# Shaping a helical minibinder against FliE

The starting design is a 68-residue minibinder whose two helices lie against a helical surface of FliE, a protein of the bacterial flagellar hook-basal body complex. All structures and binding outcomes here come from computation, not experiment.

Target sequence: MSINNINGSRPPLSVRPPDTSQVSKAKDGFSELFDKTVNEVIKSQQQGEQAIYDLQSGKAQNLHEVMIAVEQADLSLRMMVQLRNKALEAYNEIMKMNI

Starting binder: PPRLSPRRRERRRLRLLRPHHRAVRRYLRRAQAAVEAAKGDPEAVVAILKAMIPRMKGFLEERRALMQ

Backbone model:
């Protein structure tokens, strides 16, 4: 094979590295989803804490509304756990299949 | 039974939940900051996400114990 790179058959204008822009976009998309999800859980936890504080300080009169806010905070945390478990399972599955 | 006031027990449980909710928020803010600091290293981000699972499950179990 003596005619390999002599005739300039390689692309002279560009070297196309692995598509790092797609990797960067996937990483950015995950980071944005993570931040959004975490912020929602933080907000629900804050709302639960505030509802309890308002009840203790006499500002809130309805115990049921406080319980709803507290249950919403618990639900959001449970949902975050499930989302993380599923994402980790998918990541591990992909790593196994690439063999 | 004089200590079976349902509303008094609920108020006590709620009082004990305030520090729990605060601890959850503080942890999540720290995890968010750690992921932001590591965003240039996908393996570091994955390690942070993996470490969050047992901590978040621990928070859920703590809540369950407080609400009993």
């Amino acid at each position: 094979m003596s005619i390999n790179n002599i005739n300039g058959s390689r692309p002279p204008l560009s070297v196309r590295p692995p598509d790092t822009s797609q990797v960067s976009k996937a990483k950015d998309g995950f980071s944005e989803l993570f931040d959004k999800t975490v912020n929602e859980v933080i907000k629900s936890q804050q709302q639960g804490e505030q509802a309890i504080y308002d009840l203790q300080s006499g500002k809130a009169q309805n115990l049921h509304e406080v319980m709803i806010a507290v249950e919403q905070a618990d639900l959001s945390l449970r949902m975050m756990v499930q989302l993380r478990n599923k994402a980790l399972e998918a990541y591990n599955e992909i790593m196994k299949m690439n063999i | 039974p004089p200590r079976l006031s349902p509303r008094r027990r609920e108020r006590r449980r709620l009082r004990l939940l305030r520090p729990h909710h605060r601890a959850v928020r503080r942890y999540l803010r720290r995890a968010q900051a750690a992921v932001e600091a590591a965003k240039g290293d996908p393996e570091a981000v994955v390690a942070i996400l993996k470490a969050m699972i047992p901590r978040m499950k621990g928070f859920l179990e703590e809540r369950r114990a407080l609400m009993q």

The binder's first helix runs from the target's Leu63 past Ile52, Glu49 and Ile42 to Phe34. Its second helix returns along the target's Tyr91, Leu88, Arg84 and Leu77, reaching the acidic Glu71 and Asp74. Each design below changes binder residues in the current lead, initially this starting design, and is compared with that lead.

## Arginine 30 to lysine, valine 45 to leucine

What happens to predicted binding with this pair is that it goes up. Position 30, in the first helix, has no lasting target contact with either residue. In the second helix, Val45 grazes the target's Phe30, while Leu45 grazes Tyr91 instead. Elsewhere, the binder's Met52 gains a backbone hydrogen bond to the target's Arg84. These small shifts don't clearly explain the gain, but both substitutions enter the current lead.

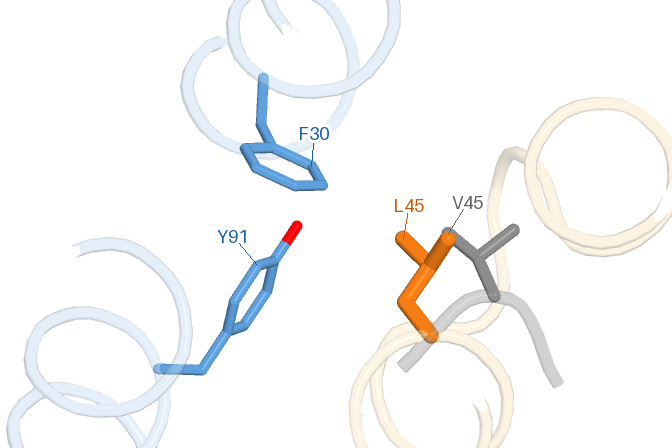
Valine 45 to leucine, with the old side chain in gray, the new one in orange, and the target's Phe30 and Tyr91 in blue. Dashes in these pictures mark polar contacts in a single prediction; the description keeps to bonds found in a majority of the models.

## Arginine 18 to tyrosine, arginine 63 to serine

These substitutions make predicted binding weaker. In the first helix, Arg18 forms a salt bridge with the target's Glu49, whereas tyrosine only packs against it and Ile52. In the second, Arg63 pairs with the target's Glu71 and Asp74, while serine manages just a hydrogen bond to Asp74. Losing charge pairs at both acidic patches may be the cost, and the lead is unchanged.

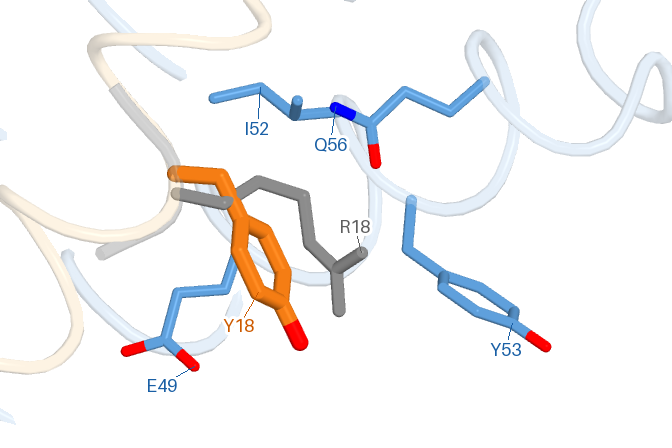
Arginine 18 to tyrosine, beside the target's Glu49, Ile52, Tyr53 and Gln56.

## Proline 42 to phenylalanine, arginine 63 to alanine

With these two, modelled binding weakens sharply, and no reliable bound arrangement emerges. In the lead, Pro42 sits at the start of the second helix against the target's Lys27 and Tyr91. Phenylalanine is bulkier and lacks proline's backbone restraint, while alanine cannot reproduce Arg63's salt bridges. Either could matter, and neither is kept.

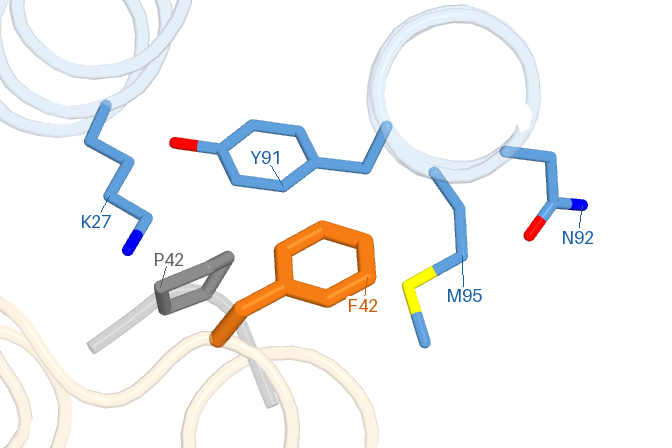
Proline 42 to phenylalanine, with the target's Lys27, Tyr91, Asn92 and Met95.

## Leucine 28 to histidine, leucine 49 to lysine, lysine 50 to tyrosine

What happens to expected binding here is that it drops steeply, and the binder docks differently. Originally, Leu28 packs against the target's Val41 and Ile42, Leu49 against Phe30, Arg84, Ala87 and Leu88, and Lys50 against Leu88. Afterward, His28 lies by the target's Met67, Lys49 lies by Leu55, and Tyr50 has no stable partner. Polar groups on two hydrophobic contact points plausibly undo the original fit. The lead stays.

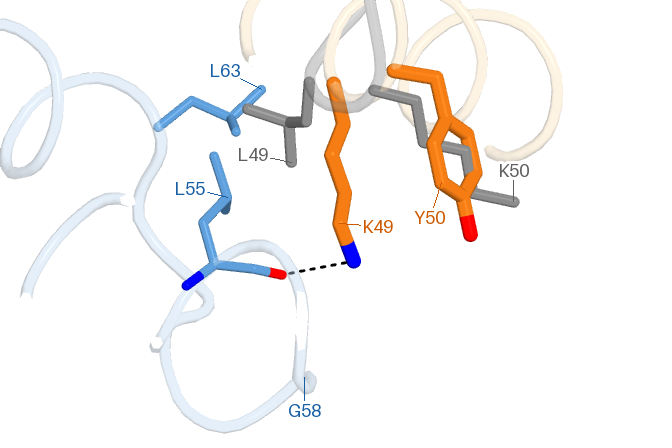
Leucine 49 to lysine and lysine 50 to tyrosine, with the old binder overlaid on the new pose near the target's Leu55, Gly58 and Leu63.

## Histidine 21 to tyrosine, leucine 60 to tyrosine, arginine 63 to lysine

This trio makes computed binding weaker. In the first helix, Tyr21 reaches beyond histidine's partners, the target's Gly48 and Glu49, to Gln45, Ile52 and Ala73. In the second, Tyr60 hydrogen-bonds to the target's Arg78 but gives up leucine's contact with Leu77, and Lys63 keeps the Asp74 salt bridge but misses Glu71. The second helix's losses may outweigh the first's gains, and all three are dropped.

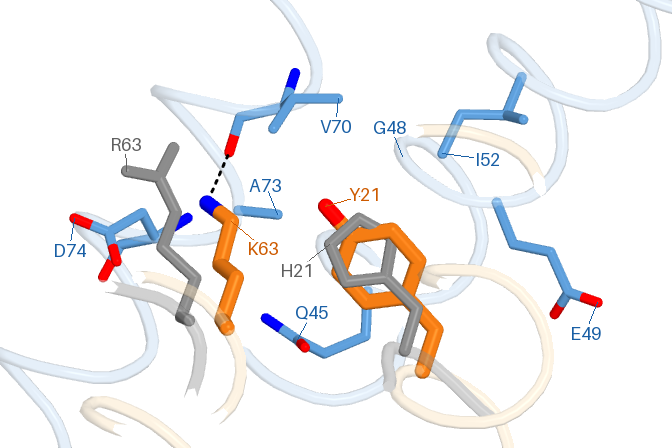
Histidine 21 to tyrosine and arginine 63 to lysine, with the target's Gln45, Gly48, Glu49, Ile52, Val70, Ala73 and Asp74.

## Alanine 31 to serine, arginine 63 to valine

With this pair, predicted binding weakens greatly. Position 31 only brushes the target's Phe34 before and after. Val63 still touches the target's Asp74 but forms neither salt bridge. A short, branched hydrocarbon seems a poor match for that acidic patch, although serine may contribute to the loss. The lead is retained.

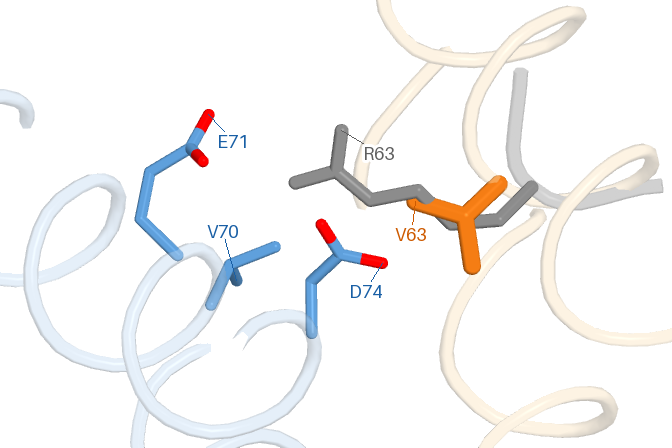
Arginine 63 to valine, facing the target's Val70, Glu71 and Asp74.

## Isoleucine 53 to threonine, methionine 56 to serine, leucine 60 to tyrosine

What happens to modelled binding with these second-helix substitutions is that it goes down. Thr53 swaps packing against the target's Arg84 and Leu88 for a hydrogen bond to Arg84, while Tyr60 keeps leucine's partners. Met56 covers the target's Leu77, Met80 and Val81, but serine hardly reaches Val81. Uncovering that hydrophobic patch is a likely cost, and the design is set aside.

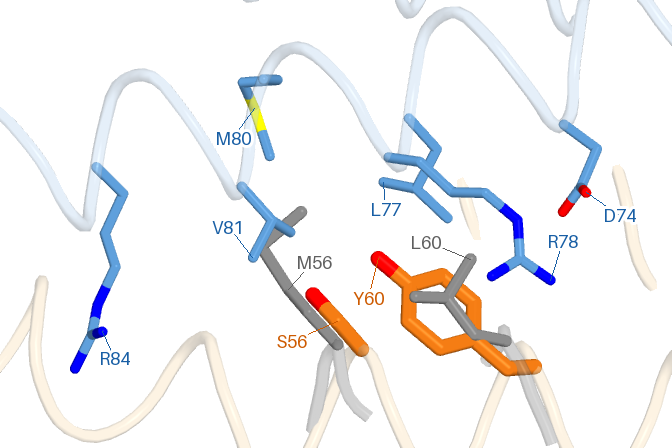
Leucine 60 to tyrosine and methionine 56 to serine, with the target's Asp74, Leu77, Arg78, Met80, Val81 and Arg84.

## Arginine 25 to tyrosine, methionine 67 to histidine

Together these make expected binding much weaker. Tyr25, in the first helix, preserves arginine's packing against the target's Ile42, Gln45 and Gln46, but loses the hydrogen bond to Gln46 and the salt bridge to Glu49. Near the binder's end, His67 loses methionine's contact with the target's own Met67. Polar pairing and nonpolar packing both suffer, so the blame can't be divided. Neither carries forward.

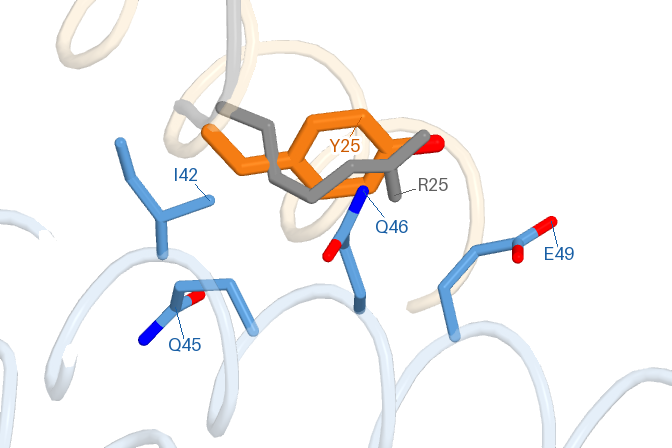
Arginine 25 to tyrosine, alongside the target's Ile42, Gln45, Gln46 and Glu49.

## Histidine 21 to tryptophan, leucine 60 to arginine

With these substitutions, predicted binding improves. Histidine touches the target's Gly48 and the Glu49 backbone, whereas tryptophan spreads over Gln45, Gly48, Glu49, Ile52, Val70 and Ala73. Small glycine and alanine residues leave room that a broad ring can fill. Arg60 gives up leucine's packing against the target's Leu77 and Arg78 without finding a consistent partner. Tryptophan therefore looks the likelier contributor, though it isn't tested alone. Both join the current lead.

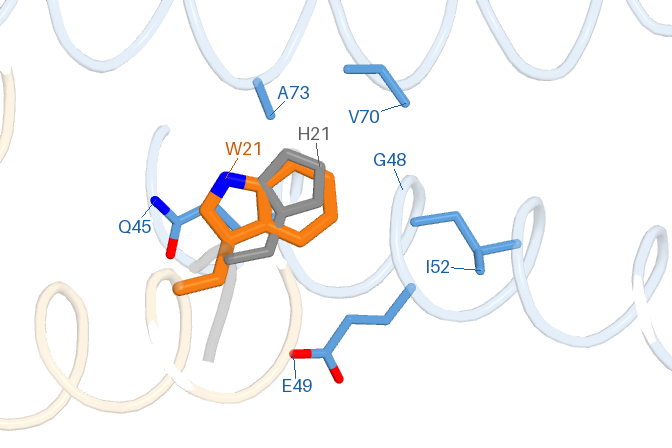
Histidine 21 to tryptophan, among the target's Gln45, Gly48, Glu49, Ile52, Val70 and Ala73.

## Arginine 18 to histidine, methionine 56 to leucine

What happens to computed binding with this pair is that it falls a long way. His18 keeps arginine's contact with the target's Glu49 and adds Ile52, but is mostly uncharged. Leu56 holds the target's Val81 and loses Leu77. Methionine's longer, flexible chain may span that patch better, though the contact changes look modest for such a drop. The lead stands.

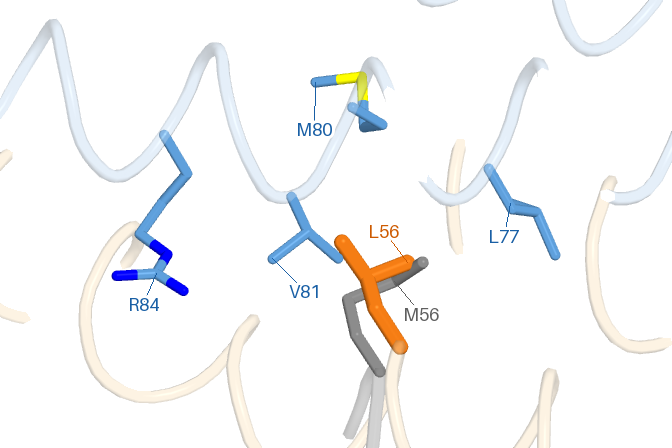
Methionine 56 to leucine, near the target's Leu77, Met80, Val81 and Arg84.

## Valine 24 to threonine, arginine 25 to aspartate, glutamine 32 to arginine

These first-helix substitutions make predicted binding far weaker, leaving the binder's placement uncertain. In the lead, Val24 touches the target's Leu77, Arg25 pairs with Glu49, and Gln32 hydrogen-bonds to Asp35 and Asn39. Aspartate would put a negative charge near the target's Glu49, but without a trustworthy structure, repulsion is only a guess. None is kept.

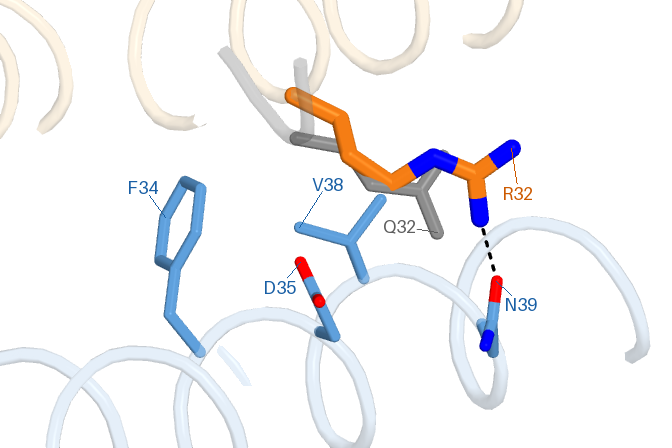
Glutamine 32 to arginine, with the target's Phe34, Asp35, Val38 and Asn39.

## Tryptophan 21 to phenylalanine, proline 42 to glycine

With these two, modelled binding weakens markedly. Phe21 touches the same target residues as tryptophan, and position 42 merely shifts its glancing contact from the target's Lys27 to Tyr91, so these contacts explain little. The smaller ring may fill the site less fully, or glycine may loosen the start of the second helix. The lead remains.

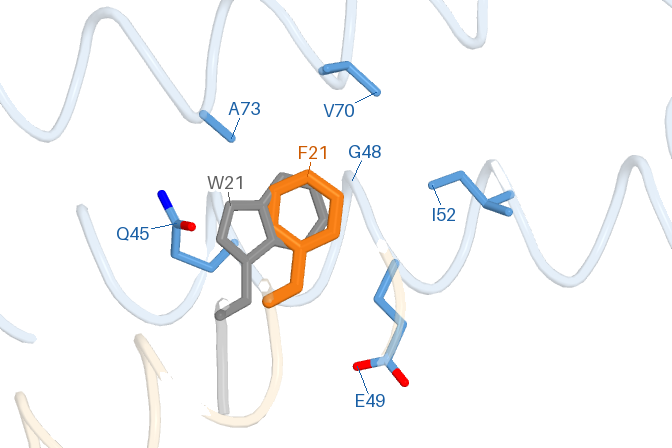
Tryptophan 21 to phenylalanine, surrounded by the target's Gln45, Gly48, Glu49, Ile52, Val70 and Ala73.

## Leucine 14 to alanine, leucine 45 to glutamate

What happens to expected binding here is that it drops heavily. Ala14, in the first helix, still touches the target's Ile52, with much less side chain to offer. Glu45 replaces leucine's packing on the target's Phe30 with a hydrogen bond to Ser31. Giving up hydrophobic surface at both ends of the interface is the probable cost, and both substitutions are discarded.

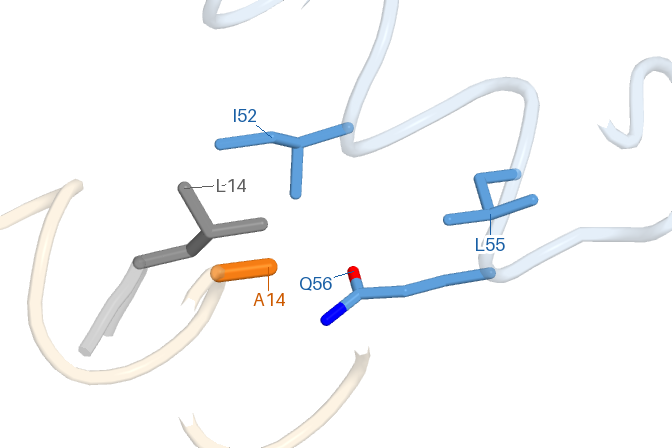
Leucine 14 to alanine, next to the target's Ile52, Leu55 and Gln56.

## Aspartate 41 to arginine, methionine 56 to isoleucine, arginine 63 to tryptophan

This combination makes computed binding much weaker. Position 41, in the loop, has no persistent target contact either way, and Ile56 keeps methionine's partners, the target's Leu77 and Val81. Trp63 lies on the target's Val70, Glu71 and Asp74 without forming salt bridges. That exchange could hurt, as could isoleucine's branched shape or the loop's reversed charge. The lead is unchanged.

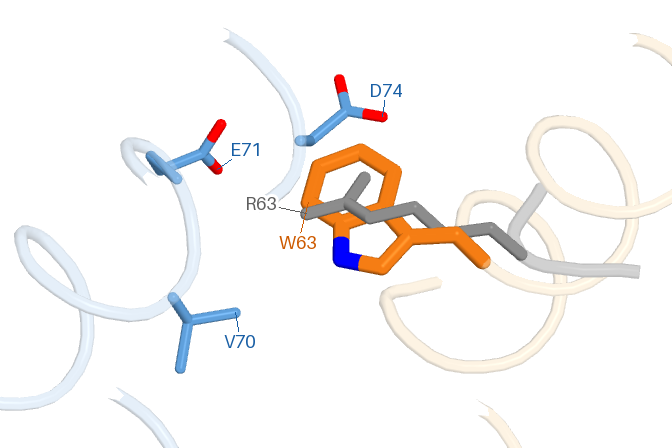
Arginine 63 to tryptophan, against the target's Val70, Glu71 and Asp74.

## Glutamate 10 to leucine, isoleucine 53 to glycine, glutamate 61 to alanine

With this trio, predicted binding improves. Early in the first helix, Glu10 only skims the target's Met67, while leucine packs against both Leu63 and Met67, a natural hydrophobic match. Gly53 loses most of isoleucine's contact with the target's Arg84, but the binder's Leu49 and Lys50 gain backbone hydrogen bonds to that arginine, perhaps because it has more room. Position 61 has no regular partner before or after. All three enter the current lead, their separate effects unknown.

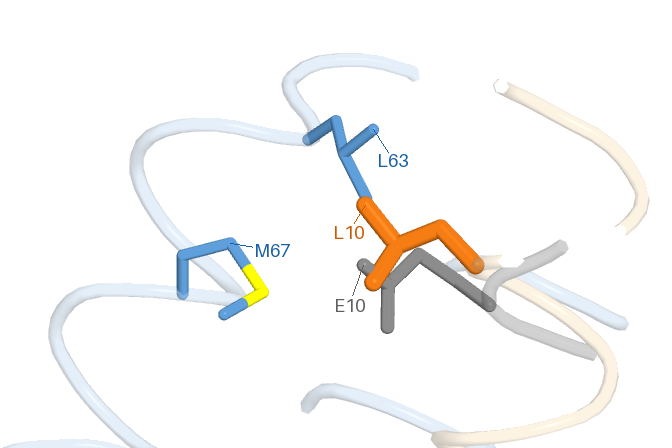
Glutamate 10 to leucine, with the target's Leu63 and Met67.

## Glycine 40 to glutamate, leucine 49 to arginine

What happens to modelled binding with this pair is that it falls sharply. Loop position 40 grazes the target's Lys27 with either residue. Arg49 keeps the backbone hydrogen bond to the target's Arg84 and the contact with Leu88, but loses packing against Phe30 and Arg84. As with lysine earlier, a positive charge seems ill suited to this largely hydrophobic spot, though replacing the loop glycine may also hurt. Neither is adopted.

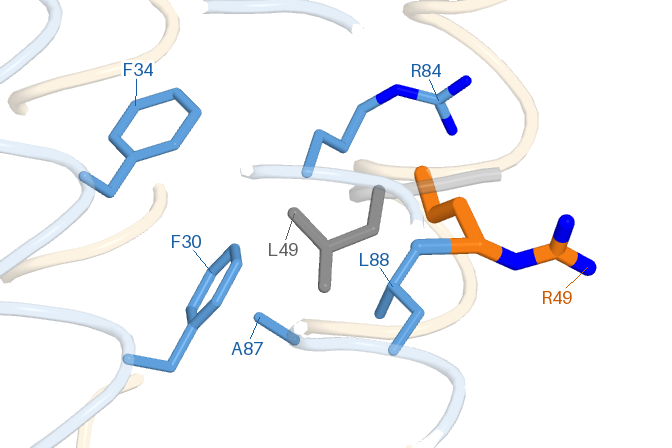
Leucine 49 to arginine, near the target's Phe30, Phe34, Arg84, Ala87 and Leu88.

## Arginine 18 to lysine, arginine 63 to tyrosine

These substitutions make expected binding essentially no different. Lys18 preserves the positive charge and the contact with the target's Glu49. Tyr63 loses both salt bridges but packs against the target's Val70 and Asp74. Those bridges therefore seem dispensable in this setting, although the contacts don't explain why the tryptophan design fares so much worse. The lead is kept.

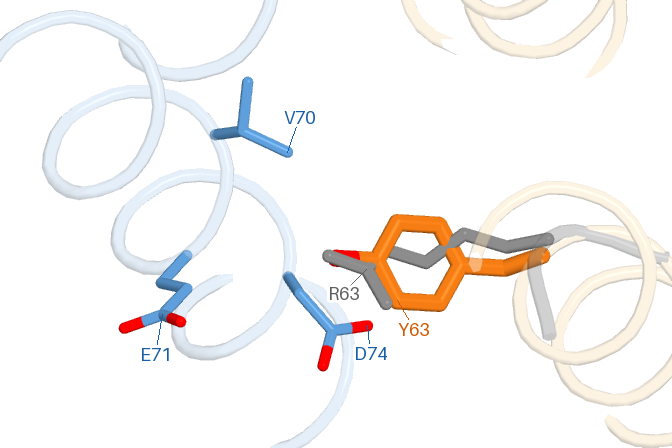
Arginine 63 to tyrosine, beside the target's Val70, Glu71 and Asp74.

## Arginine 18 to lysine, glycine 53 to aspartate

With this pair, predicted binding holds about steady. Lys18 again rests against the target's Glu49. Asp53 adds a salt bridge to the target's Arg84, but the binder's Lys50 loses its backbone hydrogen bond to the same residue. One interaction may simply offset the other, and the lead stays.

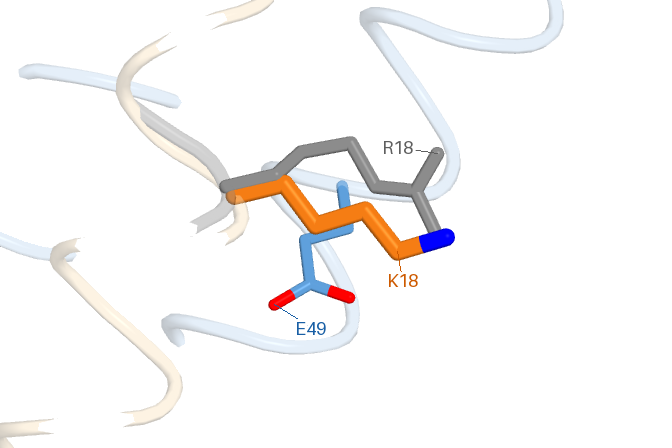
Arginine 18 to lysine, with the target's Glu49.

## What FliE wants from a binder

The best design overall carries Leu10, Trp21, Lys30, Leu45, Gly53, Arg60 and Ala61. Its predicted binding is far better than the starting design's, and its interface is modelled with confidence.

Final binder: PPRLSPRRRLRRRLRLLRPHWRAVRRYLRKAQAAVEAAKGDPEALVAILKAMGPRMKGFRAERRALMQ

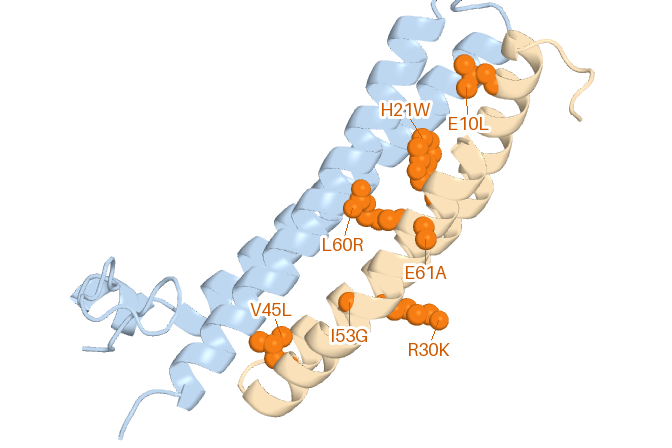
The final complex, with the target in pale blue, the binder in pale orange, and side chains that differ from the start as orange spheres.

Because substitutions arrive in groups, preferences at single positions are inferences. On the binder's first helix, the predictions favor leucines at 10, 14 and 28 against the target's Leu63, Ile52 and Val41, respectively, and tryptophan at 21 over Gly48 and Ala73. Near the target's Glu49 they favor positive charge: arginine at 25, and arginine or lysine at 18.

On the second helix, they favor proline at 42, leucines at 45 and 49 against the target's Phe30, and methionine at 56 across Leu77 and Val81. Glycine and aspartate both fit at 53. Arginines at 60 and 63 pair with the target's Asp74 in the final model, and Arg63 also reaches Glu71, although tyrosine is tolerated at 63.

The predictions argue against charges at binder positions 45 and 49, a shortened side chain at 14, small residues at 63, and replacing Arg25, Pro42 or Met56. They favor keeping the target's hydrophobic patches covered, and an added hydrogen bond or salt bridge does not by itself mean stronger predicted binding.